The target is PqqD, the pyrroloquinoline quinone biosynthesis peptide chaperone from Actinomadura.

Target sequence: MGDHPGRPGQGAGRAGLQVRRAVVAAGRGRARLRAEVNAAEWRPRIRRGIVLRWDGVRESDILLMPERVVVLNPQAGQILRLCDGTRTAADISTILAERFPNAPVATEVPTFLRRIQDQGWFA

Starting binder sequence: QISLARFGREIRIDLEQLRQLASGSGSSPPRRLLEEFRRAWRRFREDDDSEEFEQAMLQILDIIAQ

Predicted structure:
């Protein structure tokens, strides 16, 4: 049964060389594809020095930082509770689409994650 | 701004305001809280133990946001 070995795990010879040449020849395409794969694999995590917790007085999730507190709306709290480094944006969107089927999570989650990243609040 | 209104609002922590409330007595409640905040932040930064930092920040927030 040679299907796996035949194609196979020894692709480092000729098949490996062909793949490398194609990637080099399409250098901008390779860089763009790698950036898209890296974005799909990104697993946002709230950075050290920032704490997410529930605040019973304000009935809201809050972010605690040395010089500020961010009082989150409910959607932001739901998103950030999932940002512990174990989930991609697609994973987060899938979970929230089930919890909030009428919310536009496909656009809201990536937009929110980018804003938090731009603030420097992710690791 | 639209982005802040959609995701939440920011409350700045003005430690100078807390420091001013602490003046007058070396062991007043605001002075003790400022000392606790400094210790708690050091512990969080050094040991990744946020519990005291969380409690100090919540107390500061209750004082300043009143």

All structures here are computed, and each change's effect is inferred from how a model rates the interface, not from measurement.

What happens if the binder changes L to E at position 4, I to V at 11 and R to I at 45? Loop residue L4 has no lasting contact, strand residue I11 rests against target V71, and R45, in the second helix, grazes target R48.

Prediction: This candidate is expected to reduce affinity. V11 keeps its backbone hydrogen bond to target V69 but no longer reaches V71, I45 bonds through its backbone to target R48, and E4 stays unengaged. Lost nonpolar contact may contribute, though no change is isolated.

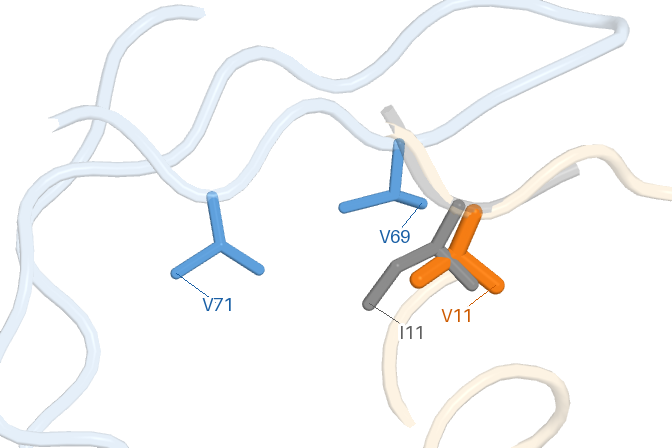
I to V at position 11 beside target V69 and V71, with the old side chain gray, the new one orange and target residues blue. These views use one predicted model apiece and draw its polar contacts as dashes; some don't hold up in repeat predictions, and the text doesn't count them.

What about I to L at position 13 with F to M at 44? I13, just past the binder's strand, lies against target E67, R68 and V69. F44, in the second helix, covers target G49 and V51.

Prediction: Binding is predicted to weaken sharply. L13 keeps the same partners, while M44 loses target V51. A flexible chain may cover this patch less well than a flat ring.

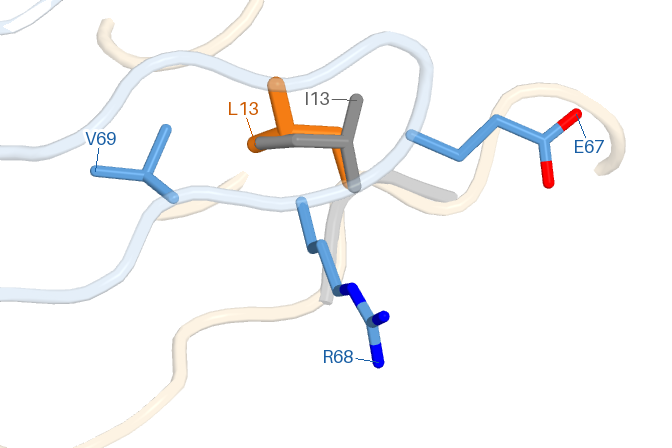
I to L at position 13, with target E67, R68 and V69.

Suppose the binder takes E to I at position 10, I to A at 13 and F to Y at 44? Strand residue E10 forms a salt bridge with target R68, while I13 and F44 sit as before.

Prediction: A large drop in affinity is expected, and the model cannot place the binder reliably. Alanine offers less packing surface and tyrosine brings a hydroxyl to a nonpolar patch, so either could be costly.

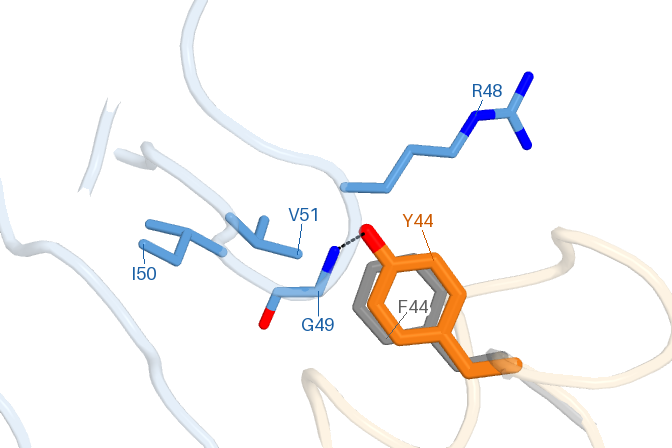
F to Y at position 44, with target R48, G49, I50 and V51.

How does the binder fare with R to E at position 12, S to D at 50 and D to Q at 62? Strand residue R12 brushes target E67 and R68. In the third helix, S50 skims target V51 and D62 pairs with target R58.

Prediction: These changes are predicted to weaken binding greatly, leaving no trustworthy arrangement to inspect. All alter charge, but the cause remains unclear.

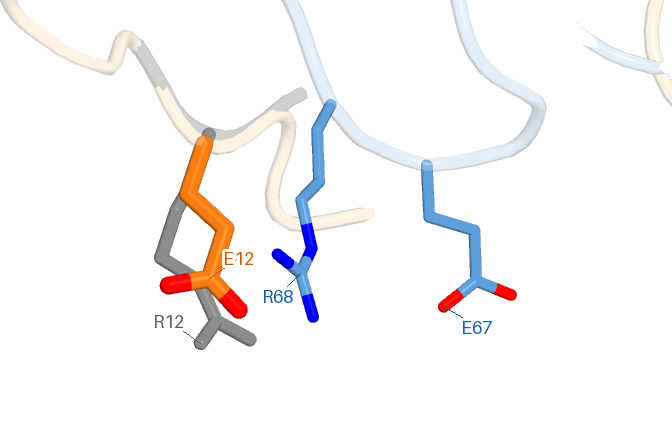
R to E at position 12, near target E67 and R68.

What follows from R to Q at position 9 and W to Y at 41? Strand residue R9 meets target V71 through both backbone and side chain. W41, in the second helix, spans target G49 and P66.

Prediction: Affinity is expected to fall. Q9 retains only the backbone bond, and Y41 touches only target P66. Tyrosine's smaller ring may be unable to bridge the two target loops.

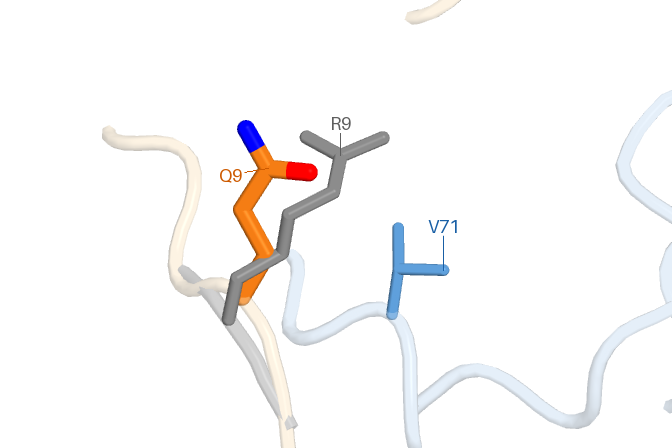
R to Q at position 9, beside target V71.

And if R to Q at position 9 comes with L to R at 15 and R to P at 38? Neither L15, in the binder's first helix, nor R38, in its second, touches the target consistently.

Prediction: The combination is predicted to strengthen binding and becomes the best design so far. R15 hydrogen bonds to the backbone of target P66, Q9 keeps its backbone bond, and P38 makes no steady contact. Binder F44 also gains target I50, and binder M57 gains P66. The helices may sit more snugly, though no single change can claim the credit.

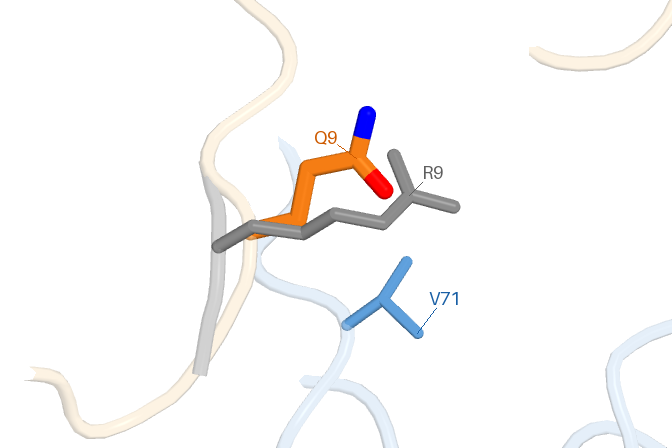
R to Q at position 9, with target V71.

With those changes carried forward, what do I to F at position 2 and A to G at 5 do? Both lie in the binder's opening loop, without stable target partners.

Prediction: Affinity is expected to stay about the same. F2 settles against target Q75 and E108, and G5 barely reaches target R115. Contacts from a probably mobile tail may be worth little.

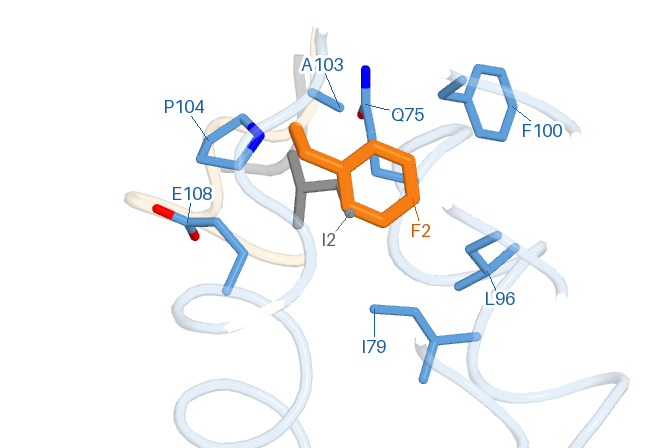
I to F at position 2, with target residues including Q75, F100 and E108.

What comes of Q to F at position 1, I to V at 13 and E to Q at 54? Terminal Q1 is unengaged, and I13 leans on target E67 and R68. E54, in the third helix, touches target V51 and L64 and forms a salt bridge with R53.

Prediction: Much weaker binding is predicted, although F1 finds target Q75, F100, A103 and E108. V13 keeps only its backbone bond, Q54 trades the salt bridge for a hydrogen bond, and binder R15 loses target P66. Losses at the center probably outweigh gains at the tip.

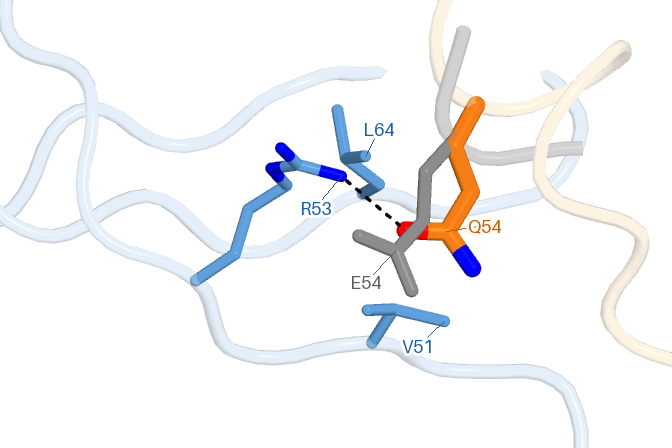
E to Q at position 54, with target V51, R53 and L64.

How about R to Y at position 15 and R to I at 45? Binder R15 bonds to the backbone of target P66. Binder R45 hydrogen bonds with target R48 but sits near the like charge of target R47.

Prediction: This pair is expected to enhance affinity, making it the best design so far. Y15 keeps the hydrogen bond and adds packing against P66, while I45 retains a backbone bond to R48. Ring contact with proline and relief of repulsion are both plausible reasons, although I45 also appeared in an earlier, weaker candidate.

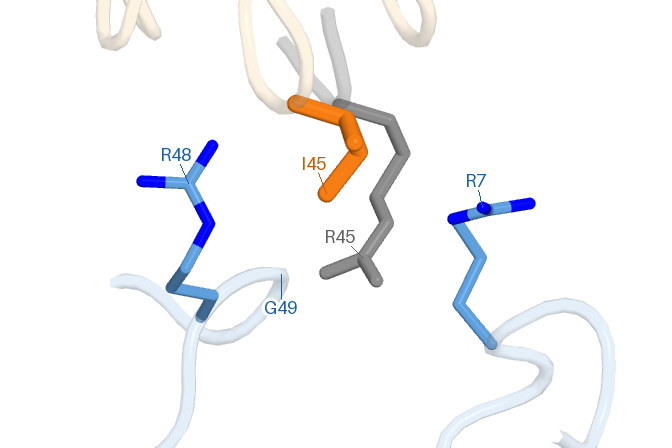
R to I at position 45, with target R7, R48 and G49.

Keeping Y15 and I45, what is the effect of I to L at position 13 and L to V at 58? I13 still contacts target E67 and R68, and L58, in the third helix, lies along target R53.

Prediction: The model points to weaker binding. L13 adds target V69 and V58 still reaches R53, while binder E10 loses target V70. The contacts do not clearly explain the decline.

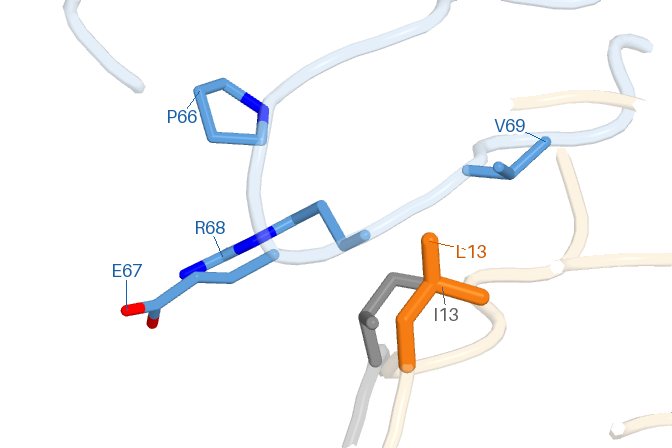
I to L at position 13, with target P66, E67, R68 and V69.

What if the opening loop takes I to A at position 2 and A to T at 5? I2 now touches target N73, and A5 just brushes target R115.

Prediction: Little change in affinity is expected. Neither new residue holds a contact, which suggests that these positions are peripheral.

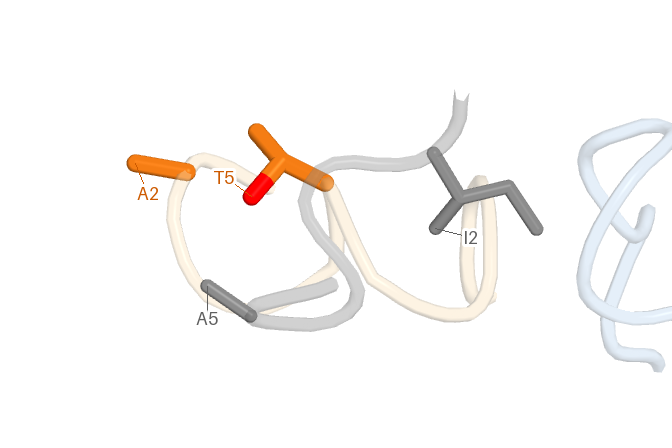
I to A at position 2 and A to T at 5, with the old binder overlaid on the new pose and no target residue close enough to draw.

Where do L to A at position 4 and Q to R at 9 lead? Binder L4 now rests on target E108 and F112, while Q9 bonds to target V71 through the backbone.

Prediction: Predicted binding is essentially unchanged. A4 loses its contacts. R9 keeps the backbone bond and regains packing on V71, but nears the positive target R58. The backbone pairing may be what counts here.

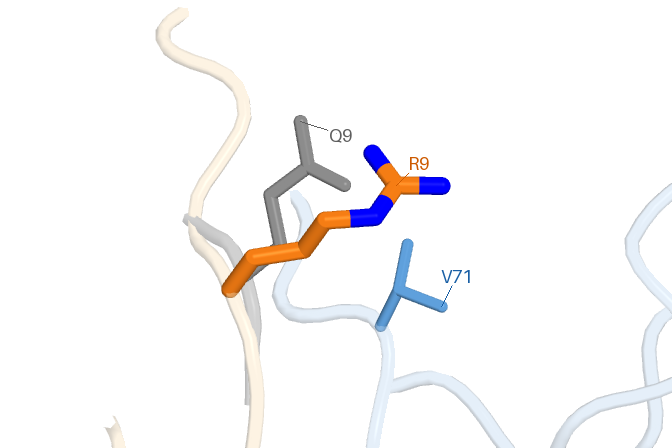
Q to R at position 9, beside target V71.

What results from E to R at position 10, E to R at 46 and F to I at 53? E10 pairs with target R68 and touches V70, and E46, in the second helix, grazes target R48. F53, in the third, nestles among target V51, L64, M65 and P66.

Prediction: Affinity is expected to drop steeply, and no dependable pose emerges. Losing the ring may leave a gap over the nonpolar patch, and added positive charge near target arginines could compound that.

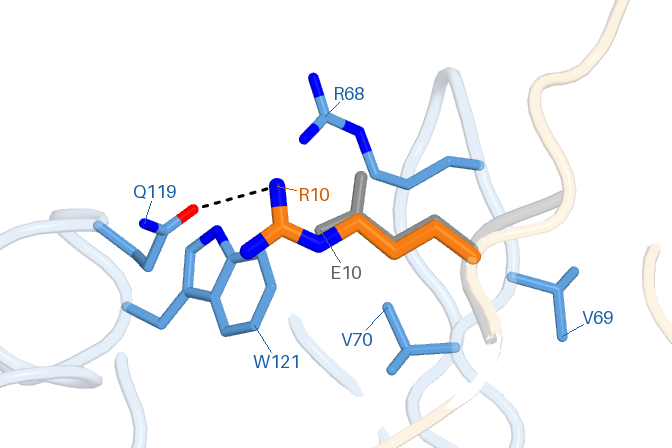
E to R at position 10, with target residues including R68, V70 and W121.

How do R to K at position 6, F to Y at 7 and E to I at 10 play out? In the opening loop, R6 bonds through its backbone to target N73, and F7 sits among target V70, F112, I116, Q119 and W121. E10 holds its salt bridge.

Prediction: Binding is predicted to hold steady. K6 pairs with target E108 but approaches positive R115, Y7 lies against target F112, R115 and I116, and I10 packs on target R68 and V70. New contacts may offset the lost salt bridge.

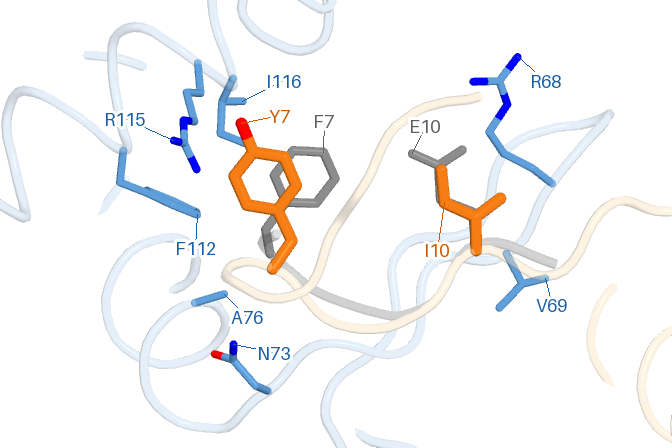
F to Y at position 7 and E to I at 10, with target residues including R68, F112, R115 and I116.

What if F to Y at position 7 comes instead with E to K at 10? Binder F7 again starts against target F112 and its neighbors, and E10 against target R68.

Prediction: No appreciable shift in affinity is expected. Y7 packs on F112 and hydrogen bonds to target R115. K10, despite nearby R68, bonds to target Q119 and touches W121. Position 10 seems able to find alternative partners.

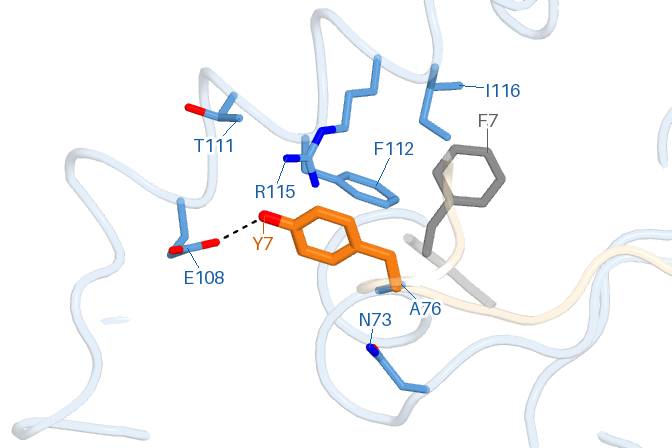
F to Y at position 7, with target residues including N73, F112 and R115.

And F to Q at position 7, E to K at 10 and F to I at 44? F7 and E10 sit as just described, while binder F44 covers target G49, I50 and V51.

Prediction: This candidate is predicted to weaken binding severely, and its placement is uncertain. Since K10 was just tolerated, losing one or both aromatic rings is the likelier cause.

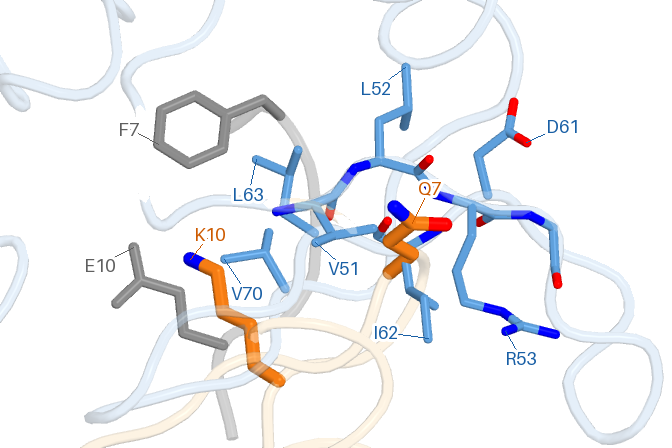
F to Q at position 7 and E to K at 10, overlaid on the earlier pose, with target residues including W54, I62 and V70.

What happens with L to N at position 4, R to D at 6 and I to T at 11? L4 touches target E108 and F112, while R6 and I11 make backbone bonds to target N73 and V69, respectively.

Prediction: The expected affinity hardly moves. N4 only skims target R115, but D6 and T11 preserve their backbone bonds, which probably explains why such different side chains fit.

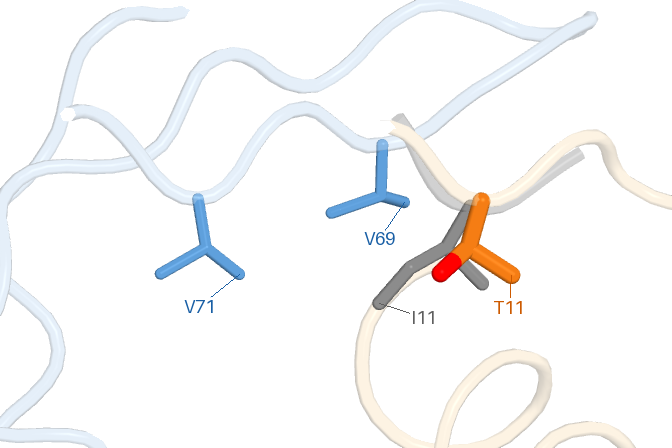
I to T at position 11, with target V69 and V71.

What about L to Q at position 4, Q to R at 9 and Q to E at 55? L4 and Q9 have their usual partners, and Q55, in the third helix, lightly touches target R53.

Prediction: Binding is predicted to remain similar. Q4 grazes target N73, R9 again packs on target V71, and E55 has no steady partner. Binder R6 loses its bond to N73, suggesting that this end of the pairing can loosen.

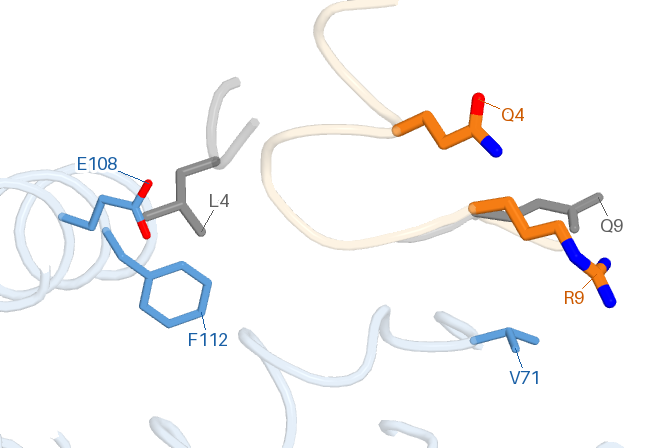
Q to R at position 9 and L to Q at 4, with target V71, E108 and F112.

The best design overall carries R to Q at position 9, L to Y at 15, R to P at 38 and R to I at 45. It is predicted to bind far more strongly than the start, with a confidently modelled interface.

Final binder sequence: QISLARFGQEIRIDYEQLRQLASGSGSSPPRRLLEEFPRAWRRFIEDDDSEEFEQAMLQILDIIAQ

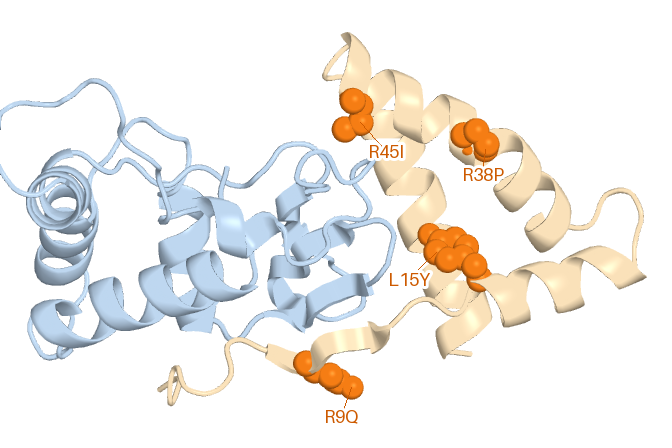
The final complex, with the target pale blue, the binder pale orange and side chains that differ from the start as orange spheres.

For this target, the predictions favor a binder whose backbone at positions 7, 9, 11 and 13 pairs with target N73, V71, V69 and E67. Side chains at binder positions 9 to 11 can vary, as can most of the opening loop. Position 7 suits an aromatic ring, F or Y, against target F112, and position 13 does best with isoleucine.

The predictions also favor large rings at binder W41, F44 and F53 over the patch around target G49, V51, L64 and P66. The best design surrounds these with Y15 on target P66, an acidic E54 at target R53 and an uncharged position 45 near target R47. Avoid replacing those large rings or I13, since every candidate that does so is predicted to bind more weakly, though always alongside other changes.